# Reading an Interface Edit by Edit: A Minibinder Against a ComF Family Protein

## The target and its site

The target is a ComF family protein from Paenibacillaceae, and the sequence used here may be one domain of it. ComF proteins are best known for their link to natural competence, the ability of some bacteria to take up DNA.

Target sequence: MKDWLGRFKYRGDERLQLLFSGMFVSLFHRFLANQQWRAKDITLLTYVPLSSQRLEERGFNQAELFARGLGAAFRLPVVPLLERTRHTGKQSYKTREERIHDLRGVFVAEPSVVERLAADHHHIIIVDDVYTTGSTMNECARVIKEATPRSRVFSLTWAR

The binder is a minibinder of 64 residues.

Starting design: MLAAAIMSMEDEEYDVLPLRISDDGKTITLRFERLRKADDEVLDAETVTVSAEDYFRAAREAVQ

The two are predicted to dock like this:
Amino acid sequence: MKDWLGRFKYRGDERLQLLFSGMFVSLFHRFLANQQWRAKDITLLTYVPLSSQRLEERGFNQAELFARGLGAAFRLPVVPLLERTRHTGKQSYKTREERIHDLRGVFVAEPSVVERLAADHHHIIIVDDVYTTGSTMNECARVIKEATPRSRVFSLTWAR
Amino acid sequence: MLAAAIMSMEDEEYDVLPLRISDDGKTITLRFERLRKADDEVLDAETVTVSAEDYFRAAREAVQ
Repeated sequence: MKDWLGRFKYRGDERLQLLFSGMFVSLFHRFLANQQWRAKDITLLTYVPLSSQRLEERGFNQAELFARGLGAAFRLPVVPLLERTRHTGKQSYKTREERIHDLRGVFVAEPSVVERLAADHHHIIIVDDVYTTGSTMNECARVIKEATPRSRVFSLTWAR
Repeated sequence: MLAAAIMSMEDEEYDVLPLRISDDGKTITLRFERLRKADDEVLDAETVTVSAEDYFRAAREAVQ
């Protein structure tokens, strides 16, 4: 039953953030245990950059907050590895291929961070605050994997 | 029920689902599932009840 979450959704701010931050922490512990890893086996956390429209509406990037919370809890570096290169205006729905094509070129990996990561194997976690179809997260992962081909990239997000 | 948080890797997915808060508000029950992404088969699952106080203390520290 979801009445507990419904009560916190109705208030919709700091309490919801705490709820989901705790769930991120709990989930991350289970993931590490299943992999038989320690937190130190993760090189860095990053997050999906927020569009300018969403940033104006909210004033903050929720994915960044979740990533920084996780980093603080596990003493992992949180790095702005991805940037948006353009703001994409949506007019109408398109085919699946057209939607995937529309995301290409939207994100780039920060060159100075990529340079520091070159040559080594890394485990990188991308955090986002919304899970819908996964296409934004998949594109972010693709960009990072192309920039750092020896890295393994994992995603962490919350669902509605 | 949809997962409240999802961690994904190449062929597997790790979900946490908030099942309930006790009537007195002192415990939270969470379900963890590991799934194969190709067909959503649950490969492993565990249900855990934790102190709400401990849960939110850890959450507050993480959002510091």

All the structures and outcomes below are computed, not measured: the effect of each sequence change was inferred from how well a structure prediction model rated the resulting interface. Whether any of these designs really binds is unknown.

The site has two main parts. One is a target helix with a greasy face, including L18, L19, M23, F24, L27 and F31, broken up by the small residues S21 and G22 and the positively charged R30. The other is a target strand running from R152 to W158, with A159 just beyond it.

In the starting model, the binder's first strand lies along that target strand. Binder residues A4, I6 and S8 pair backbone to backbone with target A159, T157 and S155, while A5 and M7 pack on the target helix. Binder F32, on the third strand, sits on target S26, L27 and R30. The binder's own helix adds Y55, F56, A59 and R60, all near target L18 and L19. Two salt bridges complete the picture: binder E10 with target R152, and binder E46 with target R30.

## Round 1: A59S

The edit A59S is predicted to be tolerated, with no real change, so the starting design remained the current lead. A59 sits on the binder's helix, where its small side chain packed on target L18. Serine kept that contact, and its side chain added hydrogen bonds to the backbone of target L18 and G22. The new bonds brought no predicted gain, perhaps because serine is barely larger than alanine and covers little more of the greasy surface.

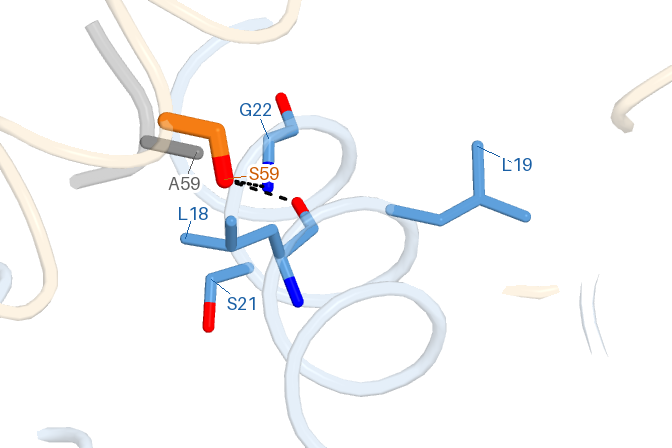
A59S, with the old side chain in gray, the new one in orange and target residues L18, L19, S21 and G22 in blue. These views use one predicted model apiece and draw its polar contacts as dashes; some don't hold up in repeat predictions, and the text doesn't count them.

## Round 2: R60H

R60H is expected to bind about as well as the current lead, which was kept. R60 is next to A59 on the binder's helix and packed on target L18. Histidine, shorter and less strongly charged, packed on the same leucine. The likely reading is that this spot needs some side chain bulk against L18 but not arginine's full length or charge.

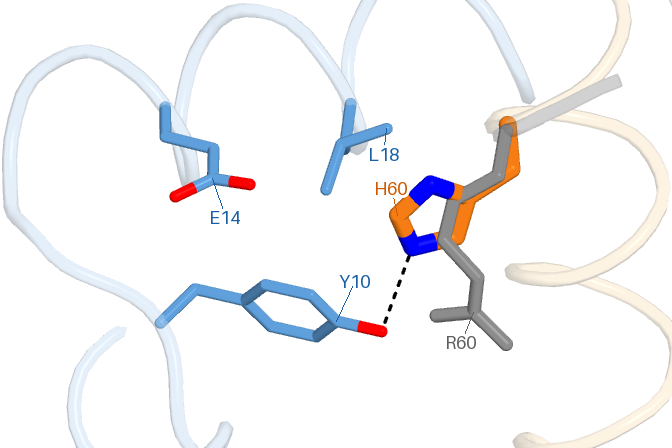
R60H on the binder's helix, with target residues Y10, E14 and L18.

## Round 3: S8Q

Replacing S8 with glutamine is predicted to be neutral, and the lead did not change. S8 lies in the loop after the binder's first strand, where its backbone paired with target S155. Glutamine kept that pairing and gained a further hydrogen bond to S155. One more polar contact seems to have added little where the backbone was already engaged.

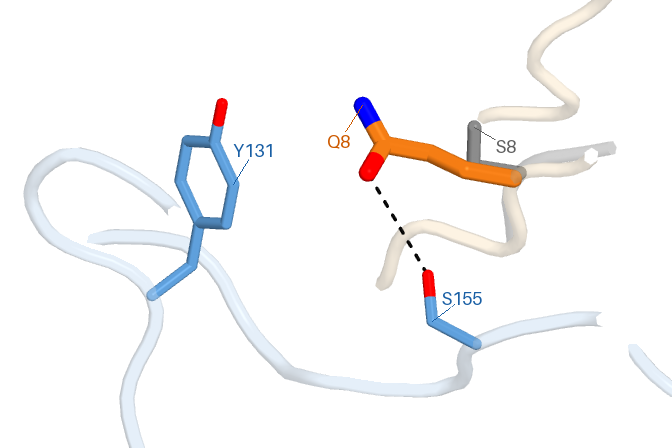
S8Q in the loop after the first strand, with target residues Y131 and S155.

## Round 4: M1Y

M1Y is another edit predicted to be tolerated without gain or loss, and it was not carried forward. M1 is the binder's first residue and made only a glancing contact with target K2. Tyrosine made no lasting contact at all. With so little at stake on either side of the edit, a flat result is unsurprising.

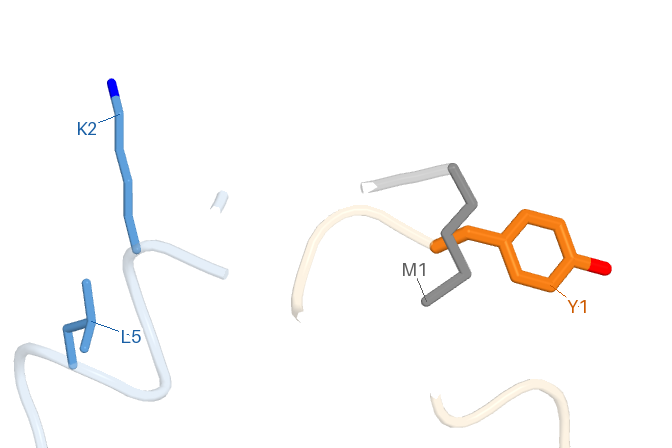
M1Y at the start of the binder, with target residues K2 and L5.

## Round 5: R34S

With R34S, the predicted binding was again level with the lead, which stayed in place. R34 is on the binder's third strand, at the rim of the interface, where it only brushed target N34. Serine is too short to keep even that touch. The model seems to place little value on the arginine's weak contact.

One small pattern is worth noting. In each of the last four rounds, binder M9 lost its packing on target Q35, yet the prediction held steady. That contact looks marginal.

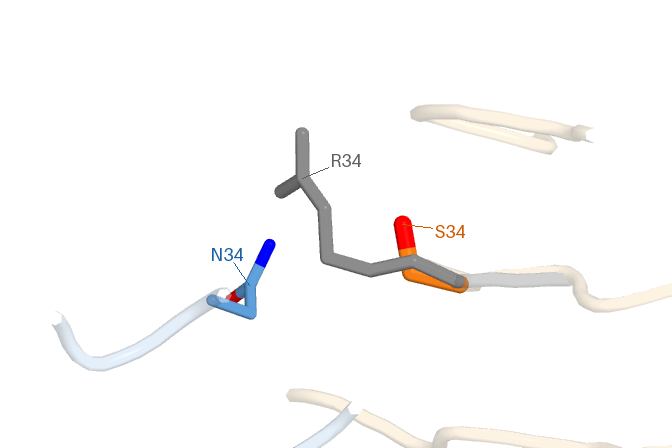
R34S on the third strand, with target residue N34.

## Round 6: F32I

F32I is predicted to be damaging, and the lead was kept. F32 is on the binder's third strand, and its ring packed on target S26, L27 and R30. With isoleucine there, the model no longer settled on a reliable placement for the binder, so no new contacts can be described. Isoleucine is still greasy but smaller and not aromatic, which suggests that the size or flatness of the ring matters here.

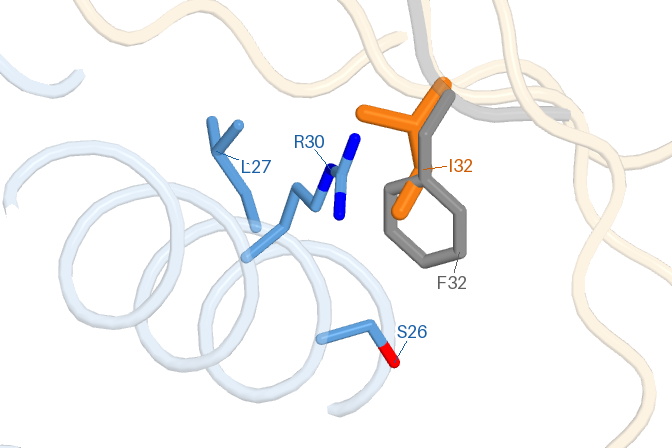
F32I on the third strand, with target residues S26, L27 and R30.

## Round 7: F56D

F56D is expected neither to help nor to hurt, so the lead stood. F56, on the binder's helix, packed on target L18 and L19. Aspartate is small and charged, and it made only slight contact with target F8 and L18. Losing a greasy ring from a greasy patch would usually be costly, and the contacts do not explain why it was not. The rest of the interface may have been enough to hold the predicted pose.

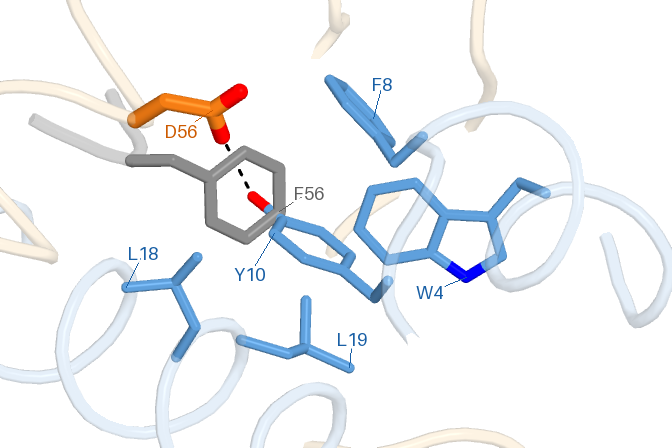
F56D on the binder's helix, with target residues W4, F8, Y10, L18 and L19.

## Round 8: E10M

Swapping E10 for methionine left the prediction essentially unchanged, and the edit was set aside. E10 is in the loop after the first strand, where its negative charge formed a salt bridge with positively charged target R152. Methionine carries no charge and found no steady partner on the target. The salt bridge is sensible chemistry, but the model does not appear to depend on it.

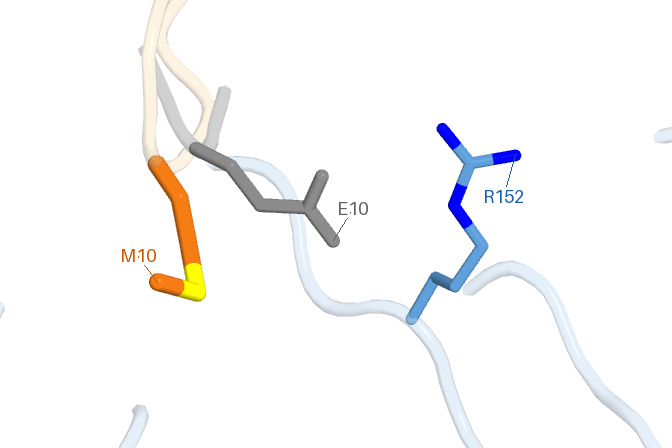
E10M in the loop after the first strand, with target residue R152.

## Round 9: A59V

A59V is predicted to be strongly advantageous, and it became the current lead. This is the helix position seen in Round 1. Alanine touched only target L18, whereas valine packed on L18, S21 and G22. Valine is larger than alanine and fully greasy, so it probably fills space that alanine left open. Serine, close to alanine in size, had brought no such gain.

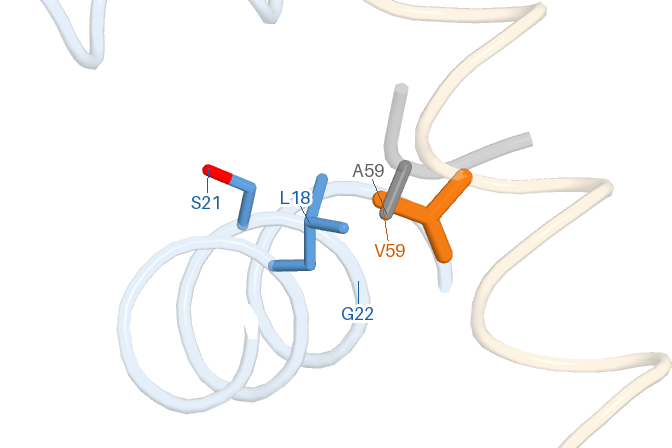
A59V on the binder's helix, with target residues L18, S21 and G22.

## Round 10: F32R

A large predicted loss followed from F32R, and the lead with V59 was retained. The edit replaced the ring that packed on target S26, L27 and R30 with a long, positively charged side chain. Once more the model gave no trustworthy placement. Arginine removes the aromatic surface, as isoleucine did, and also brings a positive charge to a spot beside target R30, which may be why the drop was steeper.

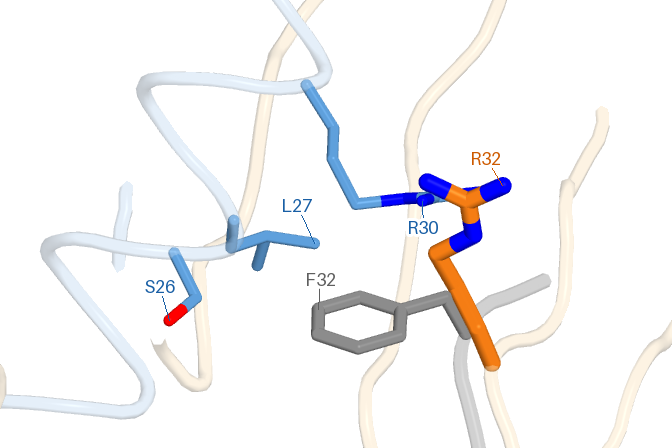
F32R laid onto the earlier design's pose, with target residues S26, L27 and R30.

## Round 11: L19E

L19E is predicted to be tolerated, though it offered nothing to carry forward. L19 is on the binder's second strand and just reached target W4. Glutamate touched target M1 equally lightly. Since neither side chain was much engaged, the change from greasy to charged had little to act on.

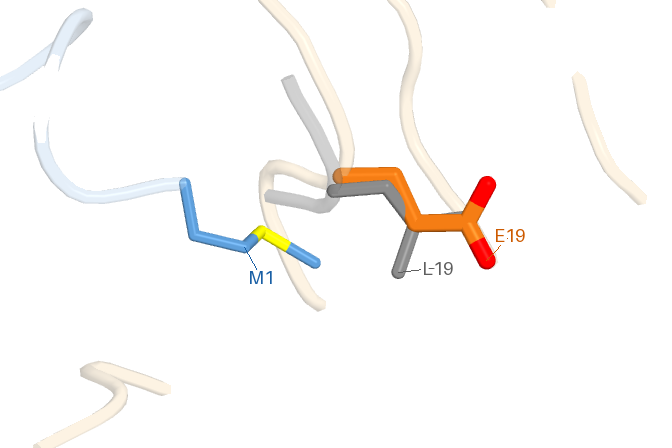
L19E on the second strand, with target residue M1.

## Round 12: L19Y

At the same position, L19Y is also expected to perform on a par with the lead, which was kept. Here the contacts did change. Tyrosine packed on target W4, L19 and M23, and elsewhere binder E10 and D11 formed salt bridges with target K145 and R152. Against that, binder Y14 lost its packing on target L27 and F31. The gains and losses may simply have offset each other, a reminder that more contacts at one residue need not mean a stronger predicted binder.

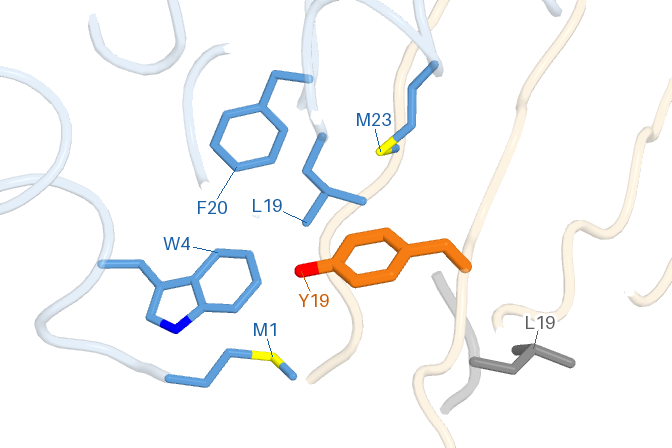
L19Y on the second strand, with target residues M1, W4, L19, F20 and M23.

## Round 13: V59D

V59D is predicted to be severely damaging, so valine stayed. V59 packed on target L18, S21 and G22. With aspartate in its place, the model lost any dependable pose. A negative charge is a poor match for the greasy contact valine made here, and that is the likely cause. Uncharged serine had been tolerated at this position, which points to the charge more than to polarity alone.

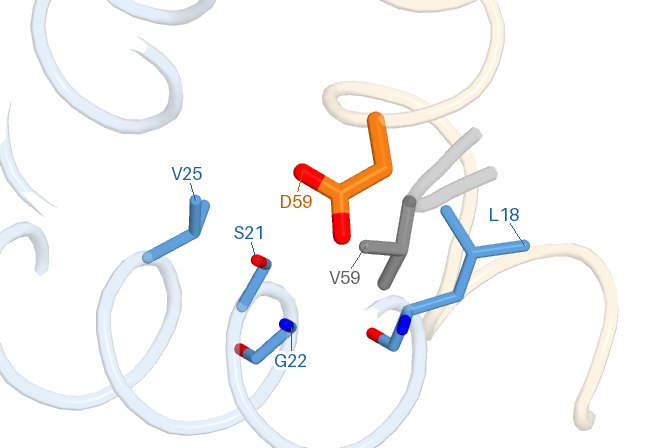
V59D on the binder's helix, with target residues L18, S21, G22 and V25.

## Round 14: R34N

R34N is expected to give a stronger binder, a plain gain, and it joined V59 in the current lead. Binder R34 had packed on the target's own N34; the new asparagine made no steady contact with the target. The differences appeared elsewhere. Binder E10 formed a salt bridge with target K145, and binder L17 packed on target M23 and L27, while A5, I6 and M9 each lost a contact. The contacts do not show how the edit led to these shifts. Removing arginine is not a full explanation either, since R34S had been neutral, although that was tested before V59 was in place.

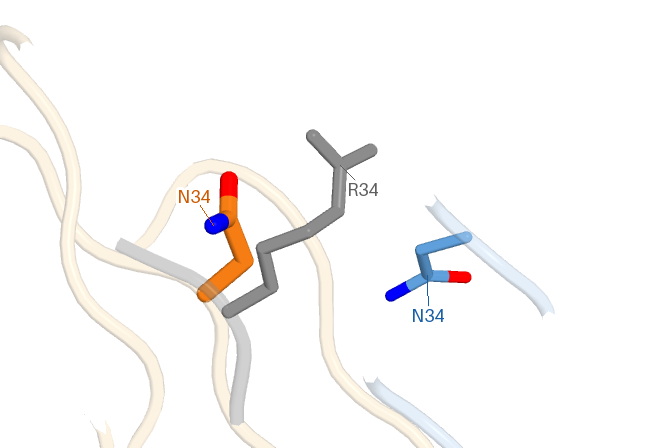
R34N on the third strand, with target residue N34.

## Round 15: A5Q

A5Q brought another clear predicted gain and was added to the lead. A5, on the binder's first strand, had packed on target M23, F24 and L27. Glutamine instead packed on target T157 and A159, and its backbone paired with T157. The strand pairing moved by one binder residue: A159 now paired with A3 instead of A4, and T157 with Q5 instead of I6. Near the strand's start, binder L2 reached target F20 and M23. Glutamine's longer, polar side chain may suit its new place beside T157, but its effect cannot be separated from that of the shift.

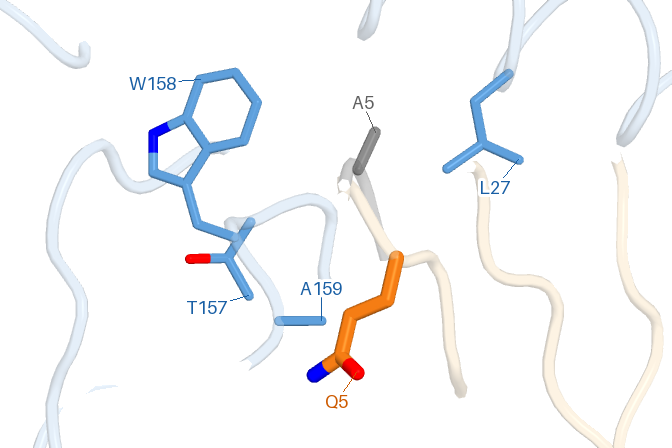
A5Q on the first strand, with the old binder laid onto the new pose and target residues L27, T157, W158 and A159.

## Round 16: I28N

I28N is predicted to hurt badly, and the lead was left alone. I28 is on the binder's third strand and only grazed target L19; asparagine did the same. Two contacts were lost elsewhere, Q5 with target T157 and the S8 side chain's hydrogen bond to the backbone of V153, but these hardly seem enough to account for so large a drop. One possibility is that greasy I28 supports the binder's own fold, which contacts with the target would not reveal.

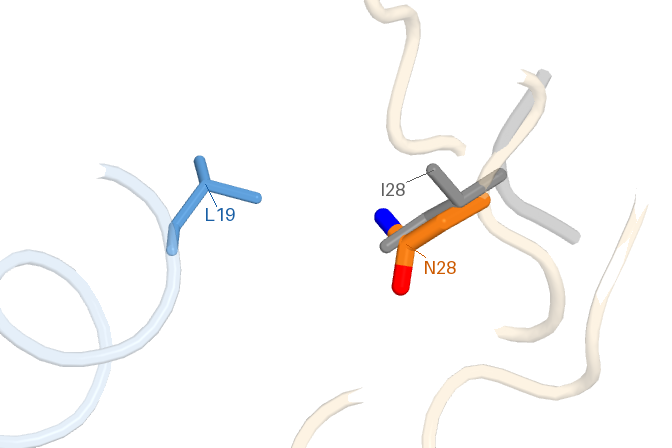
I28N on the third strand, with target residue L19.

## Round 17: R60E

R60E is predicted to make no real difference, and R60 was retained. Glutamate still packed on target L18, although its negative charge now lay close to that of target E14. Such a pairing is unfavorable in principle. The retained packing may have made up for it, in keeping with the result for histidine here.

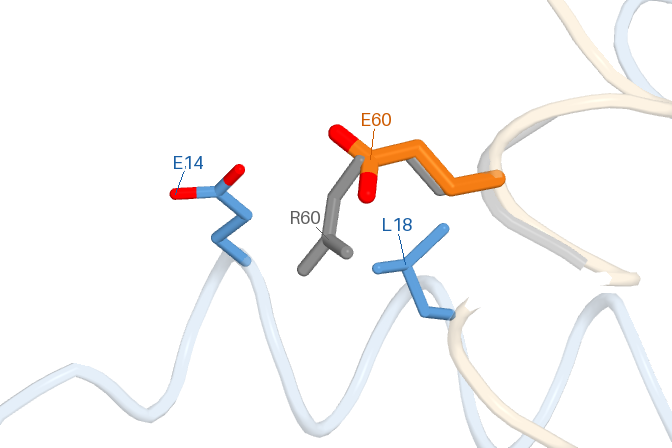
R60E on the binder's helix, with target residues E14 and L18.

## Round 18: Y55F

Y55F is expected to be tolerated, and the lead kept its tyrosine. Y55, on the binder's helix, packed on target L19 and G22, and its side chain hydrogen-bonded to the backbone of L19 and M23. Phenylalanine lacks the hydroxyl group, so those bonds went, but the ring still packed on the same two residues. The shared aromatic ring probably matters more here than the bonds.

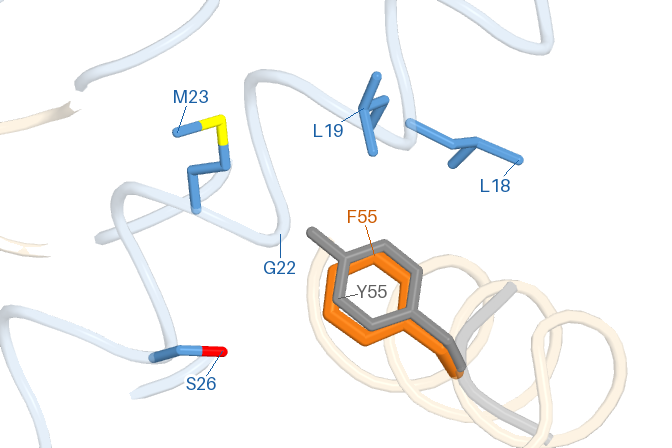
Y55F on the binder's helix, with target residues L18, L19, G22, M23 and S26.

## The best design overall

The best design carries A59V, R34N and A5Q, and is predicted to be a far stronger binder than the starting design.

Final design: MLAAQIMSMEDEEYDVLPLRISDDGKTITLRFENLRKADDEVLDAETVTVSAEDYFRAVREAVQ

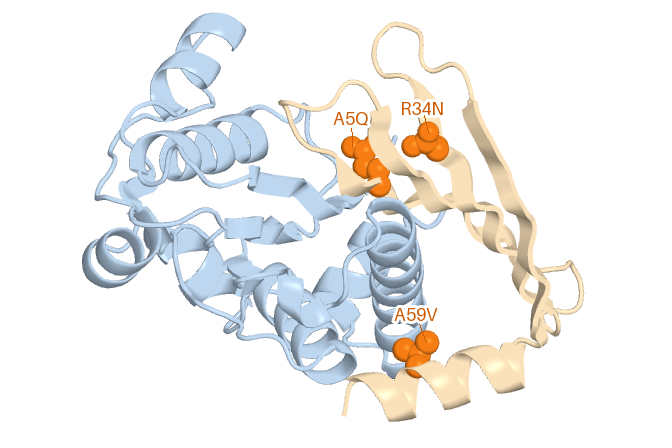
The whole final complex, with the target in pale blue, the binder in pale orange and the side chains that differ from the start as orange spheres.

## What this target wants from a binder

The predictions favor a binder that does two jobs at once: covering the greasy face of the target helix and pairing with the target strand at S155, T157 and A159.

On the binder's helix, position 59 favors a greasy side chain of valine's size against target L18, S21 and G22. Alanine and serine were workable but weaker choices, and aspartate is the one to avoid. Position 55 favors an aromatic ring, with or without the hydroxyl. Position 60 is forgiving: arginine, histidine and glutamate all packed on L18 and fared alike. Position 56 even accepted aspartate, though only in the starting design.

On the third strand, position 32 favors phenylalanine over target S26, L27 and R30; isoleucine was worse and arginine worse still. Isoleucine at position 28 is best kept, for reasons the contacts do not show. Asparagine is favored at position 34, also without a clear explanation.

On the first strand, glutamine is favored at position 5, with the caution that it arrived together with a shift in the strand pairing.

Polar extras look optional. Losing the salt bridge from E10, or the hydrogen bonds from Y55, cost nothing noticeable in the predictions. For this site, they favor filling the greasy helix face well and keeping charge away from its center before adding polar contacts at the edges.